Designing a nanobody against a bacterial lipocalin family protein

A loop methionine on the target, a bacterial lipocalin family protein, touches all three binding loops (CDRs) of the starting nanobody. Every structure and binding effect described here is computed rather than measured.

Target sequence: MKKLLSVLFALFLIACTNPDISGTWTQPVPNMPTMTQGFILNPDGTAKSVNMATLQYETWTLNGNELTMTGRSIGNGQTIEFSETYILEKLSPDTLVLRNGDMELTYTRQ

Starting nanobody: QVQLVESGGALVQPGGSLRLSCAASGFISDYSIASWYRQAPGKEREWVAAILMEFGLTSYEDSVKGRFTISRDDARNTVYLQMNSLKPEDTAVYYCAREGLFALLRQDYWGQGTQVTVSS

Backbone model:
């Protein structure tokens, strides 16, 4: 009985210490100052695009500091599936920074 | 495997017109911006115009507004820059670019450039 209570208490504590990446994350479109784009990360591992239909996010996973997003991309009259992995450089209540090679991508929580 | 190839650069007189073309090969997502940049001798490369591929929204650098028009032809996978009322200060190598917004930001694609010379 004490062991069962301890396990339940430990699981609760672990959940309380993890960063929460779920939410809506946007950035401005370059040279289009009134337009934003980004994504929604749902807690169940699904994802959606913000404002744009030609990139259709479907899923996300976070493994350590590696964020992987999957979906479909539309271009040239074709549709392709994609899977892209980014390094999670920063996560705060209002800021998300992803890195892909030498490129950093900064998003704001909406 | 994506290639961008510019064409249409030429020598023209002040007040003349040119149309530049940027033909793309390979897959490029419409979740991207197509842009024209230019670089005059001894100057930094500067942005000229952009089109948001999904919606066809356009934006222009102030010095070219009303004279230059960016457009797209999806059937030919080509982006154009129509340049009217050309001035000597428009002389530059013009580059087209395709800049991804997220999933394709791993690689920006650039053409090799086409020379525009505005001179008597």
């Amino acid at each position: 009985m004490k062991k069962l209570l301890s396990v339940l208490f430990a699981l609760f504590l672990i959940a309380c210490t993890n960063p929460d990446i779920s939410g809506t994350w946007t950035q401005p479109v370059p040279n289009m100052p009134t337009m934003t784009q980004g994504f929604i990360l749902n807690p169940d591992g699904t994802a959606k695009s913000v404002n744009m239909a030609t990139l259709q996010y479907e899923t996300w996973t976070l493994n350590g500091n590696e964020l992987t997003m999957t979906g479909r991309s539309i271009g040239n009259g074709q549709t392709i599936e994609f899977s892209e992995t980014y390094i999670l450089e920063k996560l705060s209540p209002d800021t998300l920074v992803l890195r892909n090679g030498d490129m950093e991508l900064t998003y704001t929580r909406q | 495997q994506v290639q961008l190839v510019e064409s249409g650069g030429a020598l023209v007189q002040p007040g003349g017109s040119l149309r530049l073309s940027c033909a793309a090969s390979g897959f490029i997502s419409d979740y991207s911006i197509a842009s024209w940049y230019r670089q005059a001798p001894g100057k930094e490369r500067e942005w000229v115009a952009a089109i948001l591929m999904e919606f066809g929204l356009t934006s222009y650098e102030d010095s070219v507004k009303g004279r230059f028009t960016i457009s797209r032809d999806d059937a030919r996978n080509t982006v154009y820059l129509q340049m009217n009322s050309l001035k000597p200060e428009d002389t530059a190598v013009y580059y087209c670019a395709r800049e991804g917004l997220f999933a394709l930001l791993r690689q920006d694609y650039w053409g090799q450039g086409t020379q525009v010379t505005v001179s008597s």

That methionine is target Met52. Numbering runs sequentially along each chain and follows no antibody scheme. All mutations are in the binder, and each mutant is made from and compared with the parent, the best design so far.

1. Problem: In CDR1, Phe27 lies against target Ser73, Ile74, Gly75, Gln78 and Ile80, while Tyr31 touches target Met52, Thr54 and Leu55 and hydrogen-bonds to Gln37. Would Phe27His with Tyr31Ala disrupt binding? Solution: No, predicted binding improves, and this mutant becomes the parent. His27 hydrogen-bonds to target Ser73 and the Gly75 backbone. Ala31 gives up target Gln37 but keeps Met52 and a backbone bond to Thr54. Either the new bonds or the reduced bulk could be responsible.

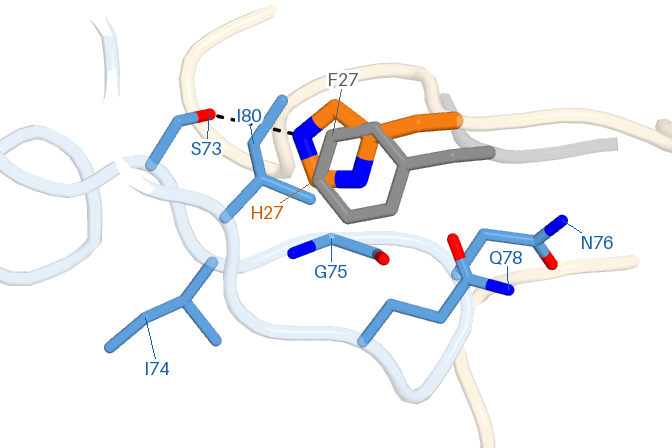
Phe27His beside target Ser73, Gly75 and Ile80, with the old side chain gray, the new one orange and target residues blue. Only one of the repeated predictions is pictured each time, with dashes for its possible hydrogen bonds; the text counts only contacts that most of the models share.

2. Problem: Ile28 in CDR1 grazes target Gly75 and Asn76, and Ala103 in CDR3 grazes target Tyr86, Leu105 and Tyr107. Does Ile28Thr with Ala103Arg tend to improve or spoil binding? Solution: It seems to do neither in the model, so the parent stays. Thr28 remains peripheral, while Arg103 forms a salt bridge with target Glu84 and touches Tyr86, Asn100 and Met103. The cost of desolvating and ordering an arginine may cancel that gain.

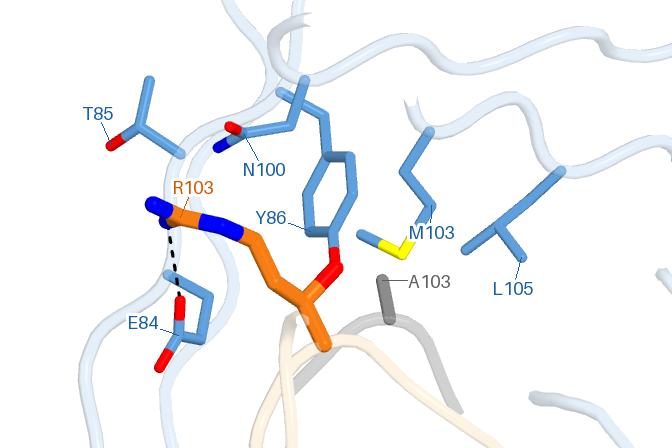
Ala103Arg with target Glu84, Tyr86, Asn100 and Met103.

3. Problem: Leu57 in CDR2 rests on target Met32 and Met35, and binder Ile28 sits at the rim. What happens to binding with Ile28Gln and Leu57Ile? Solution: It is predicted to stay put, and the parent is kept. Ile57 reaches both methionines, so the two similar hydrophobic side chains appear interchangeable. Gln28 hardly meets the target, and binder His27 loses its bond to target Gly75.

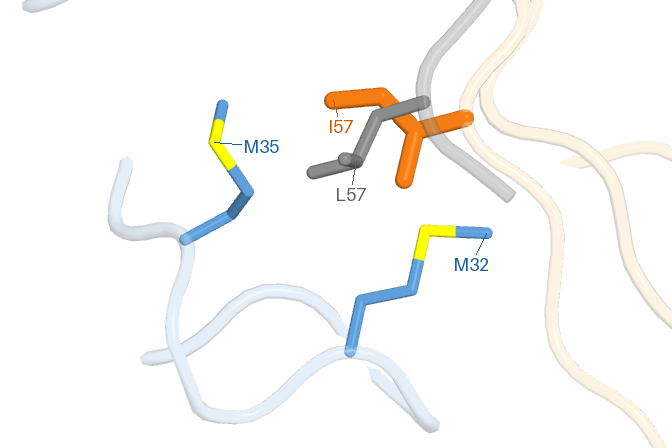
Leu57Ile with target Met32 and Met35.

4. Problem: Ile28 only brushes target Gly75 and Asn76. Can Ile28Thr be ordered alone without fear of losing binding? Solution: Yes, computed binding holds steady, though the parent is not replaced. Thr28 makes equally little contact, and binder His27 again loses its bond to target Gly75. The side chain at position 28 probably contributes little.

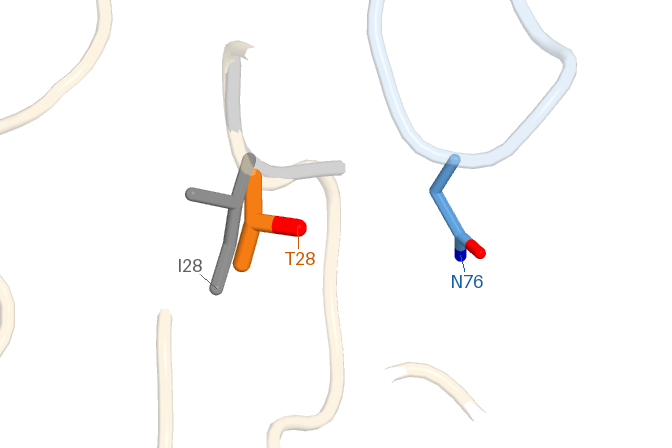
Ile28Thr with target Asn76.

5. Problem: Leu104 in CDR3 touches target Phe82 and Glu84, and its backbone bonds to Tyr86. Is Leu104Ala worth synthesizing for tighter binding? Solution: Probably not on this parent, which stays, as predicted binding looks unchanged. Ala104 loses the backbone bond but still meets target Phe82 and Glu84, suggesting that leucine's extra carbons add little.

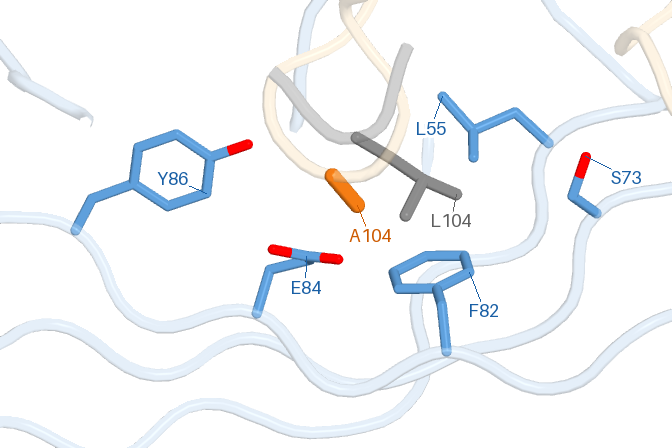
Leu104Ala with target Phe82, Glu84 and Tyr86.

6. Problem: Leu101 in CDR3 nestles among target Val29, Gln37 and Met52, while binder Leu104 meets target Phe82 and Glu84. Does Leu101Ile with Leu104Lys raise, lower or preserve binding? Solution: It lowers predicted binding, and both mutations are dropped. Ile101 no longer reaches target Met52, and Lys104 keeps target Glu84 but loses Phe82 and the Tyr86 bond. Poorer hydrophobic packing at either position could explain the decline.

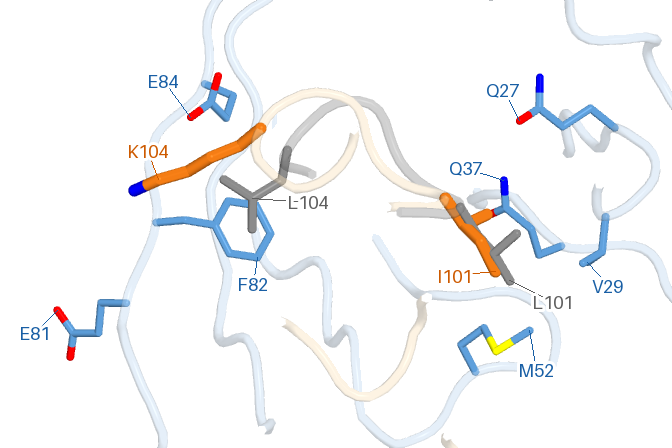
Leu101Ile and Leu104Lys with target Val29, Gln37, Met52, Phe82 and Glu84.

7. Problem: Asp30 in CDR1 touches target Thr54 and pairs backbones with Ile74. Ser59 in CDR2 bonds to the backbone of target Asn31 and touches Met32. Would Asp30Tyr with Ser59Phe disrupt binding? Solution: Yes, severely in the prediction, so the parent stands. Tyr30 keeps the backbone pairing and adds contacts, including a bond to target Asn76. Phe59 loses serine's hydrogen bond, binder Leu57 leaves target Met32, and binder His27 loses its bond to target Gly75. A ring may crowd position 59, though either mutation could be at fault.

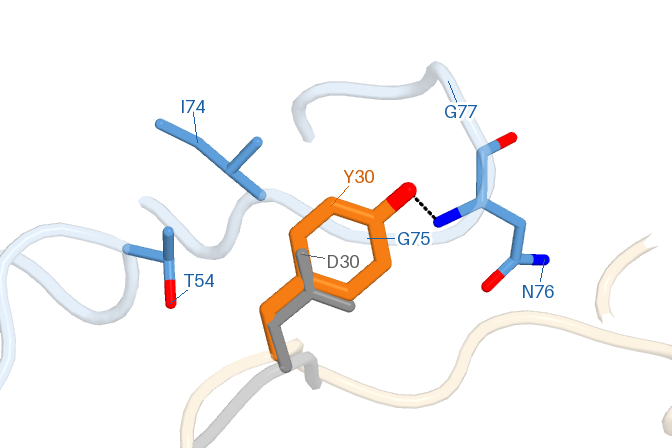
Asp30Tyr with target Thr54, Ile74, Gly75 and Asn76.

8. Problem: Phe102 in CDR3 leans on target Leu55 and Tyr57. Does Phe102Glu tend to help or harm binding? Solution: Neither, by the computation, and the parent is unchanged. Glu102 touches the same pair and hydrogen-bonds to target Tyr86, so an aromatic ring seems unnecessary here.

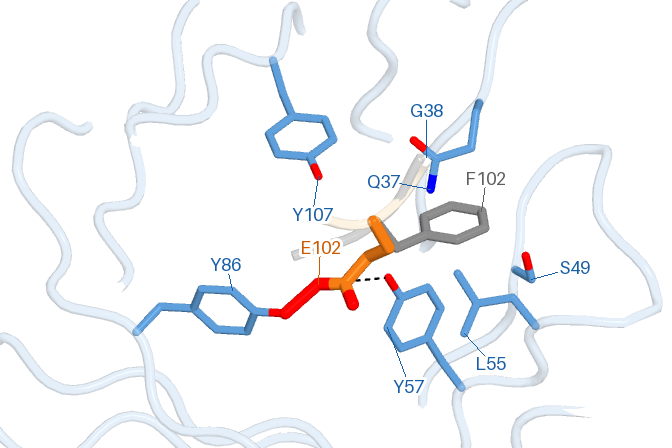
Phe102Glu with target Leu55, Tyr57 and Tyr86.

9. Problem: Glu54 in CDR2 touches target Met52 and hydrogen-bonds to the Ala53 and Thr54 backbones and the Thr54 side chain. Binder Leu101 contacts target Val29, Gln37 and Met52. What happens to binding with Glu54Asn and Leu101His? Solution: It is predicted to fall sharply, and neither mutation is kept. The shorter Asn54 touches target Thr54 without any of those bonds, and His101 shifts to target Met103 and Leu105. Binder Leu52 and Phe55 also lose target Met52. The grip around that methionine apparently unravels, through either mutation or both.

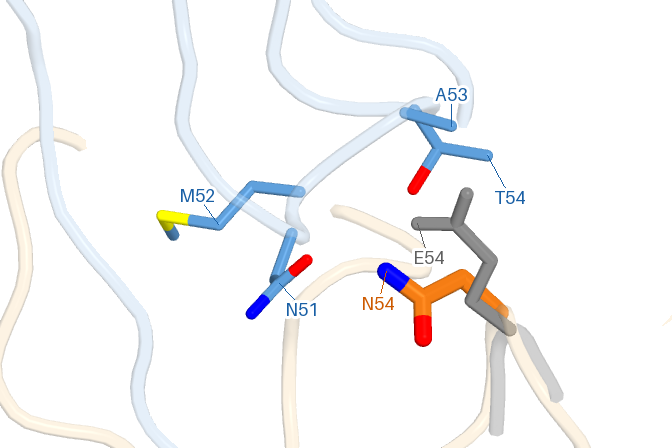
Glu54Asn with target Met52, Ala53 and Thr54.

10. Problem: Ser59 bonds to the backbone of target Asn31 and touches Met32. Can Ser59Leu be ordered without risking binding? Solution: No, binding is expected to drop, so serine stays. Leu59 touches target Asn31 without the hydrogen bond, binder framework residue Trp47 loses Asn31, and binder Ile33 trades target Met32 for Pro30. Both leucine and phenylalanine lack the hydroxyl and add bulk, which suggests that this spot suits a small polar residue.

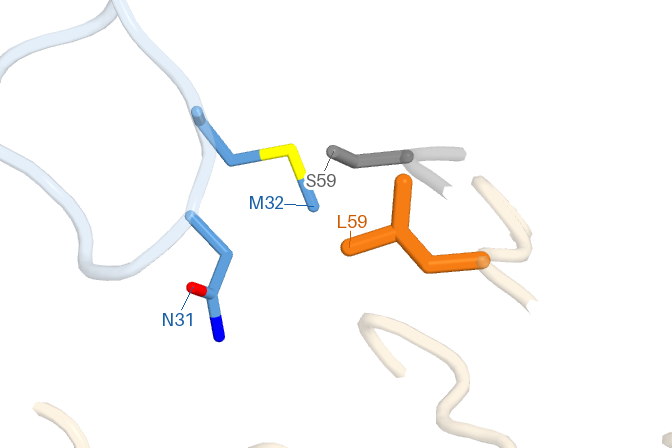
Ser59Leu with target Asn31 and Met32.

11. Problem: In this parent, Ser29 of CDR1 only skims target Thr54 and Ser73 to Gly75. Is Ser29Tyr worth making for tighter binding? Solution: Probably not, since modelled binding looks unchanged, and the parent remains. Tyr29 lies against target Ser73 and Ile80. Binder His27 swaps its bond with target Ser73 for one with Gln78, and binder Gly26 loses its bond to target Asn76, so gains and losses may balance.

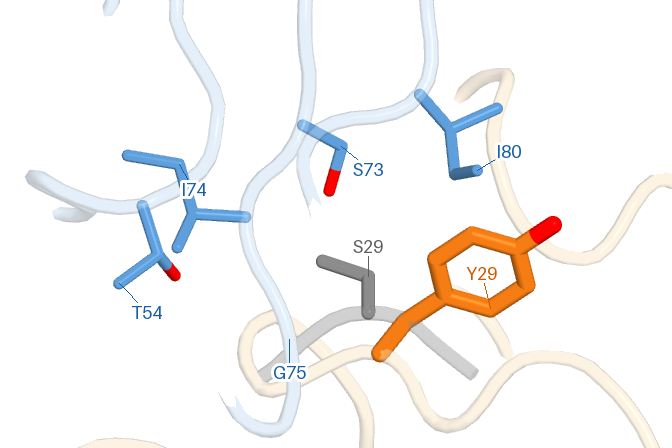
Ser29Tyr with target Ser73, Ile74 and Ile80.

12. Problem: Ile28 and Ser29 both make only glancing contact around target Gly75. Does Ile28Leu with Ser29Thr raise, lower or preserve binding? Solution: It preserves predicted binding, and the parent carries on. Leu28 stays peripheral, Thr29 hydrogen-bonds to target Ser73, and binder His27 loses contact with target Ile74. Both mutated positions appear tolerant.

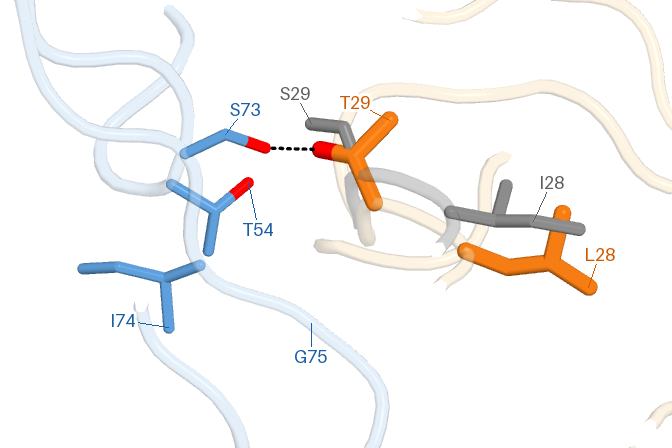
Ile28Leu and Ser29Thr with target Ser73, Ile74 and Gly75.

13. Problem: Asp30 pairs backbones with target Ile74, and binder Glu54 hydrogen-bonds to target Ala53 and Thr54. Would Asp30Tyr with Glu54Leu disrupt binding? Solution: Yes, predicted binding is far worse, and the mutant is discarded. The model gives no reliable arrangement of the complex, so there are no contacts to interpret. Leucine cannot make glutamate's side-chain hydrogen bonds, a plausible cause, but Tyr30 also appears in an earlier large loss.

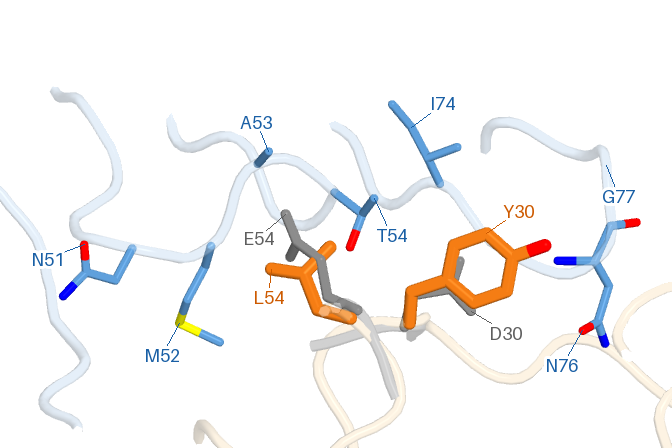
Asp30Tyr and Glu54Leu with target Met52, Ala53, Thr54 and Ile74.

14. Problem: The ring of Phe102 rests against target Leu55 and Tyr57. Does Phe102Gly tend to improve or spoil binding? Solution: It improves computed binding, and this mutant becomes the parent. Gly102 has only faint contact with the target, so its own contacts do not explain the gain. Since glutamate here makes no difference, removing the side chain altogether may give CDR3 room or flexibility to settle.

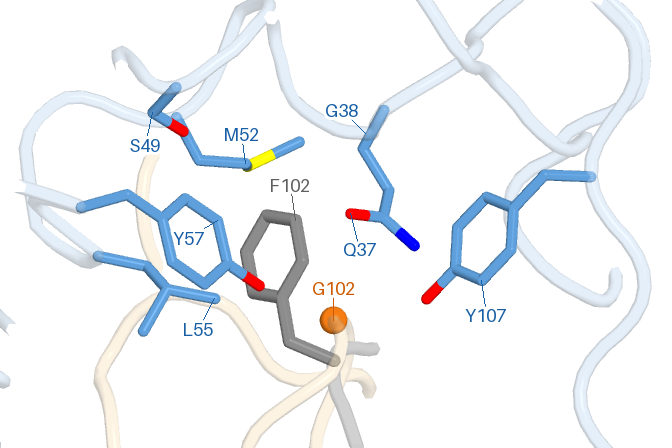
Phe102Gly with target Gln37, Leu55 and Tyr57.

15. Problem: His27 lies along target Ser73 to Gly75, Gln78 and Ile80, bonding to Ser73 and Gly75. Binder Leu104 now touches only target Phe82. What happens to binding with His27Phe and Leu104Ala? Solution: It is predicted to rise, and both mutations enter the parent. Phe27 covers the same patch without hydrogen bonds. Ala104 keeps target Phe82 and gains a backbone bond to Tyr86, binder Ala103 bonds to target Tyr107, and binder Leu105 reaches target Ile80 and Phe82. CDR3 may sit more snugly, but Leu104Ala alone is neutral on an earlier parent, so the credit cannot be assigned.

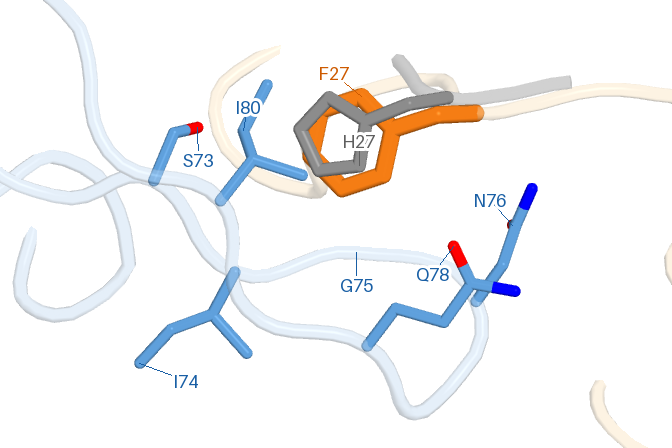
His27Phe with target Ser73, Ile74, Gly75, Gln78 and Ile80.

16. Problem: Ser29 now hydrogen-bonds to target Ser73. Binder Leu105 in CDR3 touches target Ile80 and Phe82, and its backbone bonds to Glu84. Can Ser29Phe with Leu105Pro be ordered without losing binding? Solution: Yes, binding is expected to hold steady, but the parent is retained. Phe29 meets target Ser73 and Ile80, while binder Phe27 exchanges target Ser73, Ile74 and Gln78 for Asn76. Pro105, lacking an amide hydrogen, touches target Phe82 and Glu84 without the backbone bond. New packing may offset the losses.

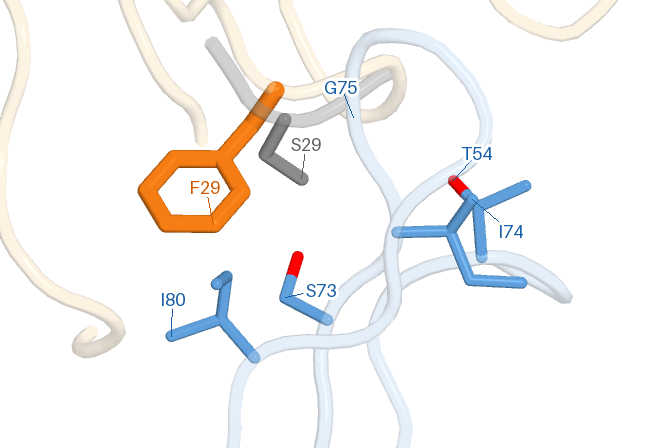
Ser29Phe with target Ser73, Ile74 and Ile80.

The best design is mutant 15, which differs from the start by Tyr31Ala, Phe102Gly and Leu104Ala, with position 27 back to phenylalanine. Its predicted binding is far better than that of the start, and its modelled interface carries moderate confidence.

Final nanobody: QVQLVESGGALVQPGGSLRLSCAASGFISDASIASWYRQAPGKEREWVAAILMEFGLTSYEDSVKGRFTISRDDARNTVYLQMNSLKPEDTAVYYCAREGLGAALRQDYWGQGTQVTVSS

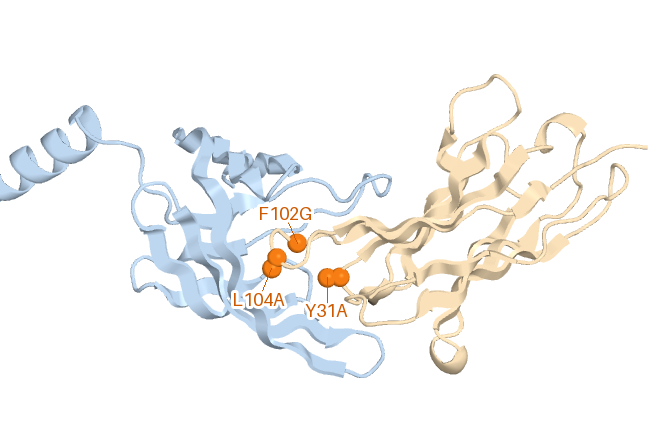
The whole final complex, with the target pale blue, the binder pale orange and side chains that differ from the start as orange spheres.

The predictions favor a binder that surrounds target Met52 with nonpolar side chains, here Ala31, Leu52, Phe55 and Leu101, while binder Glu54 hydrogen-bonds to target Ala53 and Thr54. On one flank, they favor a ring at binder position 27 over target Ser73 to Gly75 and Ile80. On the other, they favor a small hydrogen-bonding residue at binder position 59 beside target Asn31, with leucine or isoleucine at binder position 57.

In CDR3, they favor glycine at position 102, followed in the best design by two alanines whose backbones bond to target Tyr57, Tyr86 and Tyr107. Binder positions 28 and 29 tolerate varied side chains, and extra contacts alone bring no assured gain. The clearest thing to avoid is hydrophobic bulk at binder position 59. Replacing binder Glu54 or Leu101, or introducing Tyr30 or Lys104, also accompanies weaker predicted binding, although each of these is tested only alongside another mutation.